Engineer: How does a nanobody grip a surface of charged side chains, exposed backbone and a few hydrophobic patches, when every polar group it covers must give up water? That is the problem on this ABC-type polar-amino-acid transporter, or possibly one domain of it.

The target sequence: MTNELSPQYANELPMVVAKNVHKSFGHNEVLKGIDMEVPRGSVVSLLGASGSGKSTFLRCINSLEKIDGGRIWIDGELVGYKEKNGKLHDMTEAEITKQRIRTGMVFQQFNLFAHMTVLENIIEAPINVLGRTRKEAITRARELLERVGLASHHGHYPMQLSGGQQQRVAIARALAMDPEIMLFDEPTSALDPELVGEVLDVMRGLADSGMTMIVVTHEIGFAREVCDQVAFLHDGQVVEQGKPVDVIGNPQHERTQSFLSKVL

The starting nanobody: QVKLQESGGGLVQPGESLTLSCAVSVRGFSLHTLGWYRQAPGKQREMVASIDPDGNTNYLDSVKGRFTVSRDNTKNTVKLQMNSLKPEDTAIYYCNAYSPLLGPRHQYWGQGTQVTVSS

Co-folded model of the target and the binder:
Amino acid sequence: MTNELSPQYANELPMVVAKNVHKSFGHNEVLKGIDMEVPRGSVVSLLGASGSGKSTFLRCINSLEKIDGGRIWIDGELVGYKEKNGKLHDMTEAEITKQRIRTGMVFQQFNLFAHMTVLENIIEAPINVLGRTRKEAITRARELLERVGLASHHGHYPMQLSGGQQQRVAIARALAMDPEIMLFDEPTSALDPELVGEVLDVMRGLADSGMTMIVVTHEIGFAREVCDQVAFLHDGQVVEQGKPVDVIGNPQHERTQSFLSKVL
Amino acid sequence: QVKLQESGGGLVQPGESLTLSCAVSVRGFSLHTLGWYRQAPGKQREMVASIDPDGNTNYLDSVKGRFTVSRDNTKNTVKLQMNSLKPEDTAIYYCNAYSPLLGPRHQYWGQGTQVTVSS
Repeated sequence: MTNELSPQYANELPMVVAKNVHKSFGHNEVLKGIDMEVPRGSVVSLLGASGSGKSTFLRCINSLEKIDGGRIWIDGELVGYKEKNGKLHDMTEAEITKQRIRTGMVFQQFNLFAHMTVLENIIEAPINVLGRTRKEAITRARELLERVGLASHHGHYPMQLSGGQQQRVAIARALAMDPEIMLFDEPTSALDPELVGEVLDVMRGLADSGMTMIVVTHEIGFAREVCDQVAFLHDGQVVEQGKPVDVIGNPQHERTQSFLSKVL
Repeated sequence: QVKLQESGGGLVQPGESLTLSCAVSVRGFSLHTLGWYRQAPGKQREMVASIDPDGNTNYLDSVKGRFTVSRDNTKNTVKLQMNSLKPEDTAIYYCNAYSPLLGPRHQYWGQGTQVTVSS
């Protein structure tokens, strides 16, 4: 028999599972047992004040920070560890880097290579990391630039772009690696208010295309209108989670209520 | 949450017709390429028909002229009309969806529906 598992079971596996995740920096315990599941094709927003652990958790999912306890799986693959004979062994840095390829991440800082054009920024990793031919990489980059509304800007350098345009290039660059999930760490927080909408519109388009997304943001409108789930973090723990109508529209926890009163 | 549910399979005689339907619960249905795949016992899964967001269709050579794929963006369904069925069409038929923007890594599948054509 040449068959694998039924295709239906692949759909049913959550894209991200986090169980009892802990993270400390020296004496400072930042994550104090995070539990979370992110279904395939769903969009989850992480809300909470500065210092609540949102960005740290996102970086743990992307293996940019190593967890100190618990487990994280992405698409059924354990993050940062290999199992041999019932025991867990740390992945090497090379293995972690290869594992990270399947996760796209967009930061508050644009992190574009200032000396490369828009096109060059997008094709660099597909060529050098994925082994794509230059022709294949350019074809994909043009498609992505069209979808983010920057087709005419392919030859520009980052300094010639607004912050909103730079962030849309960063999103296209991440997509060019064909990630299974996109992680957004405050992608609009450094933008002038008039530029926020164009970045959120690109993110909405990704959500509408079925991309699994975890979004750290203070944009309550995006969380309310686009996300399937909202998780409110306080002091390294998820204190309230559910649909936007429940968590944002009818918060039950005092910390959630206080936070929402300040960001409205 | 993405969910694909096929229906319309069954047992038929050669030369008869069946219509398969798939209800697709995916964000942005109109932006997805939809398809039907089949897998006979002991064989590899093969694409039977597909229809992209613009309505362009592709078919397996052996089913061209007999099978027709269509989509309804208001009901979020994709259908496969199967005419002039032959015993070699016997298989489990799977509904499939993916977004061209995200690429083939983000494919979604139904549980499958059995089509059996008497020999």

Analyst: Every structure here is modelled, and every effect on binding is computed rather than measured. Numbering is sequential along each chain, without an antibody scheme. Each mutant is compared with the parent, the best design so far.

Engineer: Would p.Arg105Leu, in CDR3, give me a better binder?

Analyst: No, a worse one is predicted. The binder's Arg105 hydrogen-bonds to the backbone of target Asp178 and rests against Glu180, although it lies near the like charge of target Arg102. Leucine has no side-chain donor for that bond, which may matter, but the mutant has no reliable pose to inspect.

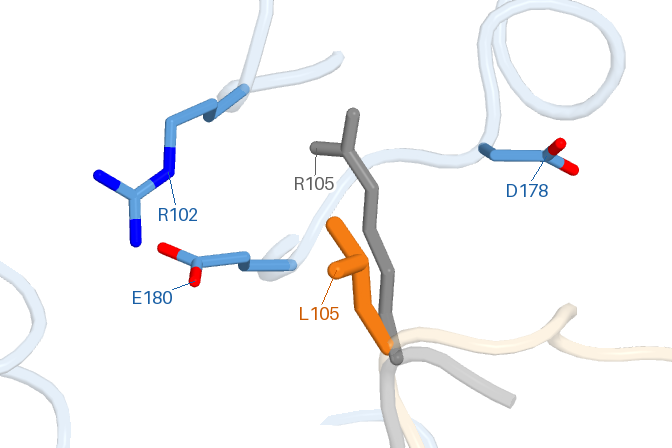
Position 105 in p.Arg105Leu, with the old side chain gray, the new one orange, and target Arg102, Asp178 and Glu180 blue. These views use one predicted model apiece and draw its polar contacts as dashes; only those that persist from model to model count as bonds in the text.

Engineer: Is p.Gly28Ala, in CDR1, an improvement or a regression?

Analyst: A predicted regression. Gly28 makes a backbone-to-backbone hydrogen bond with target Asp208. With alanine, the complex cannot be placed confidently, so the contacts leave the loss unexplained.

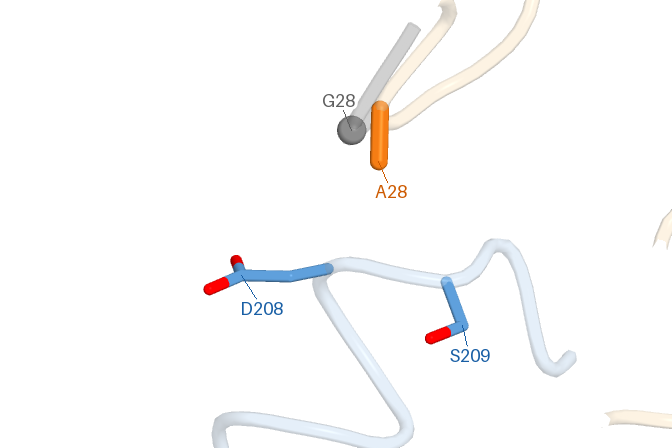
The p.Gly28Ala replacement beside target Asp208 and Ser209.

Engineer: Is it true that p.Leu101Phe, in CDR3, would leave binding unaffected?

Analyst: No, modelled binding rises. Leu101 has a backbone hydrogen bond to target Arg140 and lies against Arg147. Phenylalanine keeps both and also reaches target Leu144 and Leu206, so the larger ring probably covers more hydrophobic helix surface. This mutant becomes the parent.

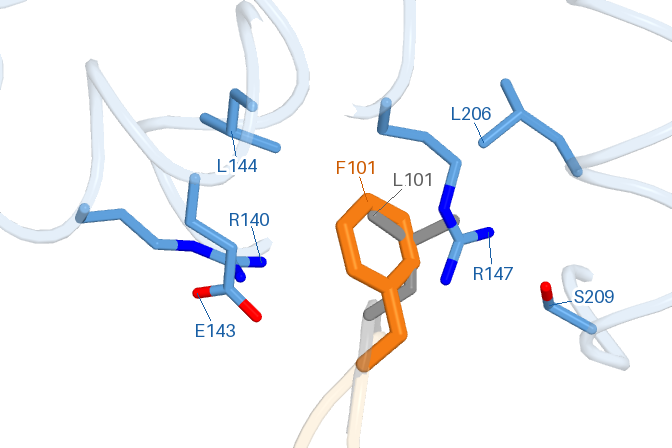
The p.Leu101Phe replacement among target Arg140, Glu143, Leu144, Arg147, Leu206 and Ser209.

Engineer: What would you expect from p.Leu31Phe + p.Arg105Tyr, in CDR1 and CDR3?

Analyst: Expect weaker binding. Leu31 only grazes target Asp208 and Ser209 in this parent, and phenylalanine settles against Asp208. Tyr105 retains the Glu180 contact but loses the bond to Asp178, while the binder's neighbouring His106 loses its bond to the target Pro179 backbone. Those losses could outweigh the packing, though neither replacement is isolated.

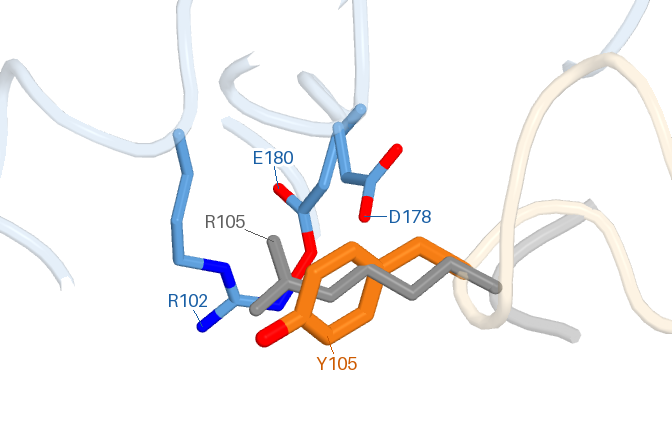
The p.Arg105Tyr replacement with target Arg102, Asp178 and Glu180.

Engineer: Would ordering p.Tyr108Pro, in CDR3, get me a better binder?

Analyst: No, the prediction is worse. Tyr108 lies against target Asn11 and Arg40, whereas proline makes no lasting contact, and the pose shifts. The binder's Tyr98, Ser99 and Pro100 find new hydrogen bonds, but Phe101 loses its hold on target Arg140 and Leu144, and Leu102 leaves target Gly210. Removing the aromatic ring and constraining the backbone may both unsettle the loop.

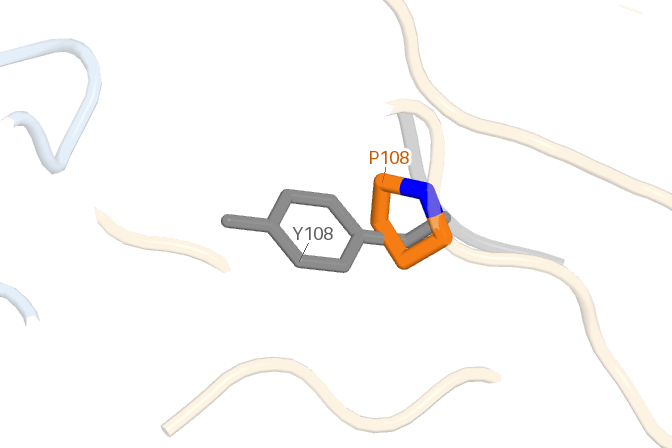
The p.Tyr108Pro replacement, with the old binder laid onto the new pose and no target residue close enough to draw.

Engineer: In CDR1, does p.Arg27Val count as an improvement or a regression?

Analyst: A regression, by the prediction. Arg27 forms a salt bridge with target Asp228, bonds to the Val226 backbone, and lies along Ala207 and Asp208. Valine lacks that reach and charge, but without a trustworthy pose I cannot say which loss matters, if either.

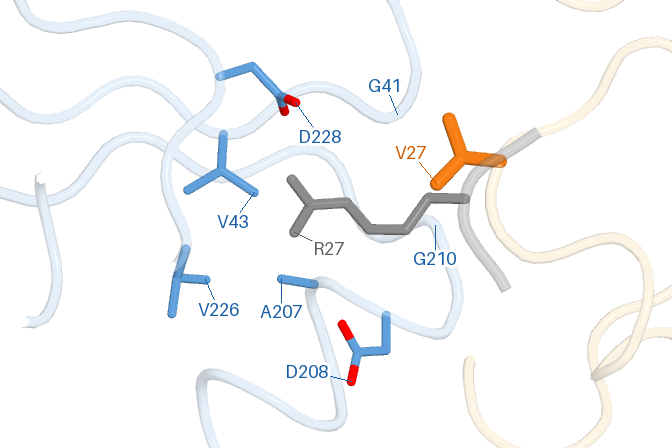
The p.Arg27Val replacement near target Ala207, Asp208, Val226 and Asp228.

Engineer: Would p.Gly28Lys + p.Arg105Lys leave binding unaffected?

Analyst: No, computed binding rises, and both are carried forward. Lys28 leans on target Asp208, which glycine only brushes in this parent. Lys105 keeps the Asp178 backbone bond and is no longer close to target Arg102, though it gives up packing on Glu180. The binder's Ser99 now touches target Ser209, and Tyr108 bonds to the Gly210 backbone. Better charge matching is plausible, but the credit belongs to the pair. Position 28 evidently has room for a side chain, despite the alanine result.

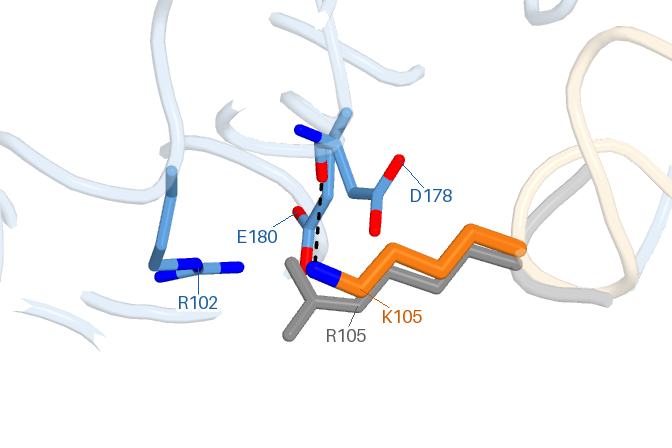
The p.Arg105Lys replacement with target Arg102, Asp178 and Glu180.

Engineer: What should I expect from p.His32Tyr, in CDR1?

Analyst: Expect stronger binding, probably. His32 is by now only faintly in touch with target Asp208 and Ser209. Tyrosine rests on Ser209 and hydrogen-bonds to the backbone of Asp208, Ser209 and Gly210, so its longer reach seems to suit this helix end. Elsewhere, the binder's Gln1 gains a backbone bond to target Asp228, Lys105 meets Glu180, and Tyr108 leaves Asn11. This is the new parent.

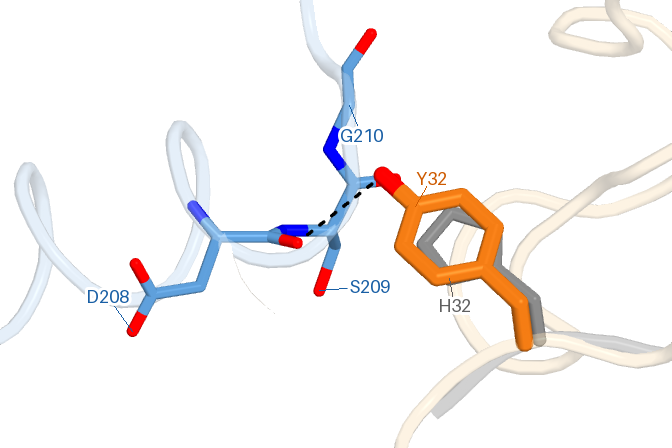
The p.His32Tyr replacement beside target Asp208, Ser209 and Gly210.

Engineer: Would p.Arg27Pro + p.Tyr32Phe give me a better binder?

Analyst: No, an equivalent one is predicted, so the parent stays. Pro27 touches target Asp208 and Gly210 but gives up the Asp228 salt bridge and Val226 bond. Phe32 stays on Ser209 without tyrosine's hydrogen bonds, and the binder's Gln1 loses its bond too. Lys28 gains a backbone bond with Asp208, which may compensate, but the contacts don't fully explain the tie. Neither Arg27 nor the Tyr32 hydroxyl looks indispensable in this combination.

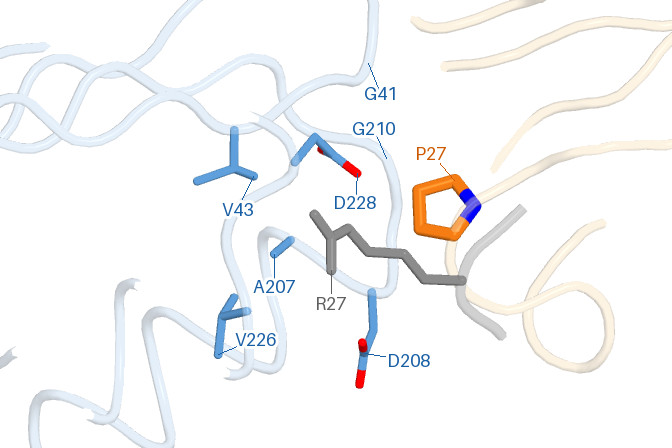
The p.Arg27Pro replacement near target Asp208, Gly210, Val226 and Asp228.

Engineer: Is p.Gln107Ser, in CDR3, an improvement or a regression?

Analyst: Neither; it is predicted to perform on par and is not kept. Gln107 has no persistent contact, and serine just skims target Asn11. The binder's Phe101, Tyr108 and Gln111 pick up contacts while Gln1 loses its bond. Position 107 appears peripheral.

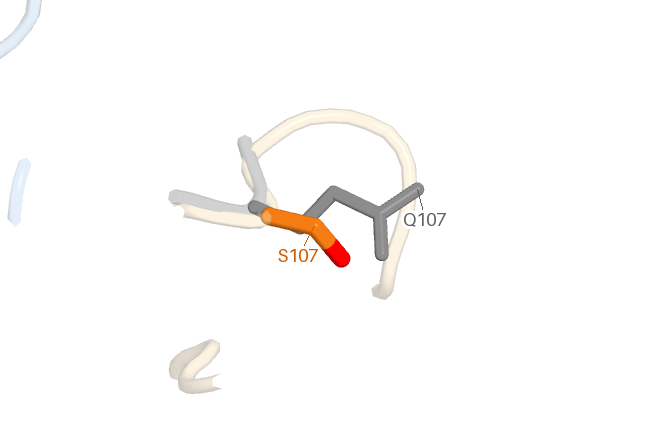
The p.Gln107Ser replacement, with no target residue near enough to draw.

Engineer: Is it true that p.Leu31Phe + p.Tyr32Arg would make no difference?

Analyst: No, predicted binding drops sharply. Phe31 sits against target Asp208 as leucine does, but Arg32 hardly reaches Ser209 and Gly210, and tyrosine's bonds disappear. The pose shifts, moving the binder's Arg27 from target Ala207 and Asp208 to Gly41 and Ser42. A flexible, charged chain may be a poor substitute for the ring, but Phe31 could share the blame.

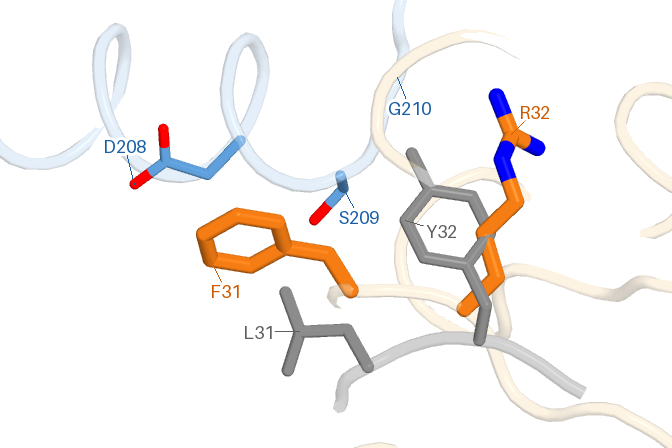
The p.Tyr32Arg + p.Leu31Phe replacements beside target Asp208, Ser209 and Gly210.

Engineer: What would you expect from p.Leu102Tyr, in CDR3?

Analyst: Expect much weaker binding. The binder's Leu102 nestles against target Ser209, Gly210 and Met211. Tyrosine gives up Gly210 and reaches Leu206, bonding to its backbone, while the binder's Tyr32 loses its bond to Asp208. The bulkier, more polar side chain may fit poorly here, though these contacts hardly account for so large a drop.

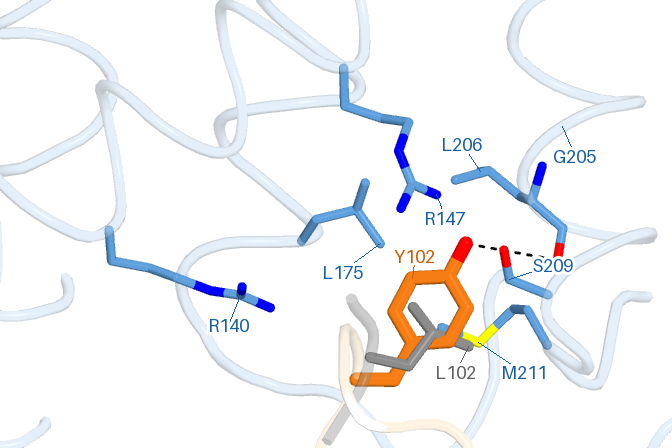
The p.Leu102Tyr replacement among target residues including Leu206, Ser209 and Met211.

Engineer: Would ordering p.Lys28Asn + p.Tyr108Val get me a better binder?

Analyst: No, a worse one in the model. Asn28 still touches target Asp208, but without a positive charge. Val108 has no stable contact, where tyrosine covers target Arg40 and Gly41 and bonds to the Gly210 backbone. The binder's Gln1 and Tyr32 also lose their bonds to Asp228 and Asp208, respectively. Losing the ring fits the Pro108 result, although Asn28 may contribute.

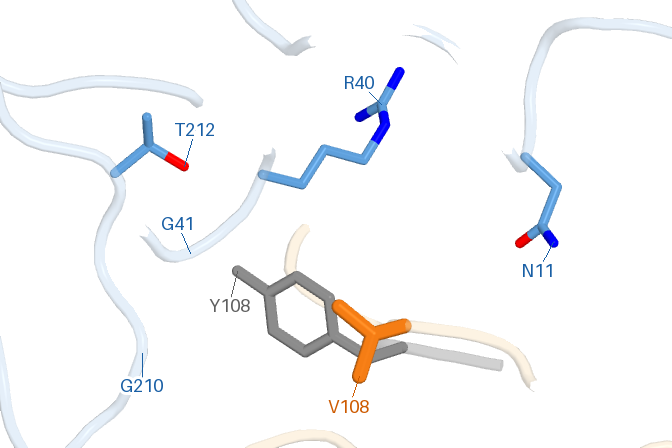
The p.Tyr108Val replacement near target Asn11, Arg40, Gly41, Gly210 and Thr212.

Engineer: Is p.Tyr108Phe an improvement or a regression?

Analyst: A predicted improvement, and it is kept. Phenylalanine stays on target Arg40 and Gly41, and packs against Gly210 instead of hydrogen-bonding to it. The binder's Gln1 loses its Asp228 bond. The ring seems to be what counts, and the hydroxyl may not repay the cost of shedding water.

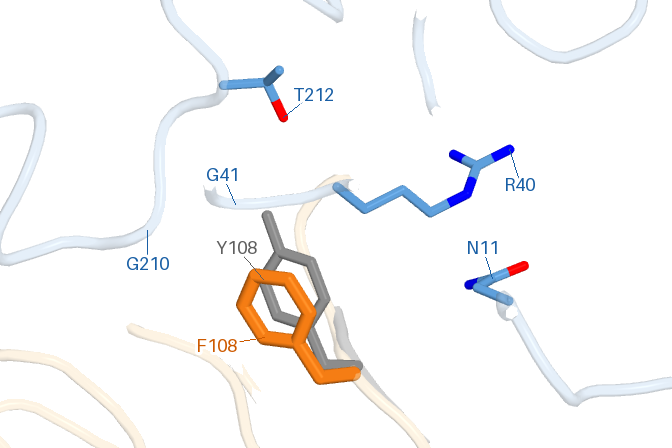
The p.Tyr108Phe replacement near target Asn11, Arg40, Gly41, Gly210 and Thr212.

Engineer: Which design comes out best overall?

Analyst: The one carrying p.Gly28Lys + p.His32Tyr + p.Leu101Phe + p.Arg105Lys + p.Tyr108Phe. Its predicted binding is far better than that of the starting nanobody, and its interface is modelled with confidence.

Its sequence: QVKLQESGGGLVQPGESLTLSCAVSVRKFSLYTLGWYRQAPGKQREMVASIDPDGNTNYLDSVKGRFTVSRDNTKNTVKLQMNSLKPEDTAIYYCNAYSPFLGPKHQFWGQGTQVTVSS

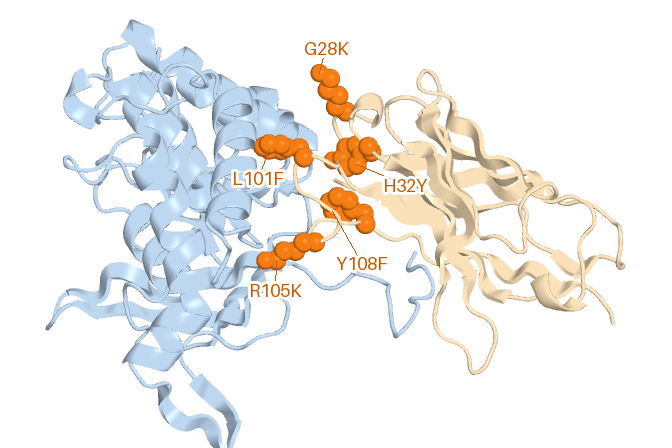
The whole final complex, with the target pale blue, the binder pale orange and the side chains that differ from the start as orange spheres.

Engineer: So what does this target want from a binder?

Analyst: The predictions favor close packing around target Asp208 to Met211, with aromatic rings at well-chosen positions. On the binder, that means Tyr32 at the helix end, a compact Leu102 against Ser209 to Met211, Phe101 over Leu144 and Arg147, and Phe108 on Arg40, Gly41 and Gly210.

They also favor lysines at binder positions 28 and 105, facing target Asp208 and Asp178, though these are supported only as a pair. His106 bonds to the target Pro179 backbone, and Arg27 pairs with Asp228, although Pro27 performs on par alongside Phe32.

The replacements to avoid are tyrosine at 102, proline at 108, leucine at 105, valine at 27 and alanine at 28. Arg32, Phe31, Tyr105, Asn28 and Val108 are suspect, but appear only in paired changes. A new hydrogen bond is no guarantee of better predicted binding here, where the fit of the side chain often seems to matter more.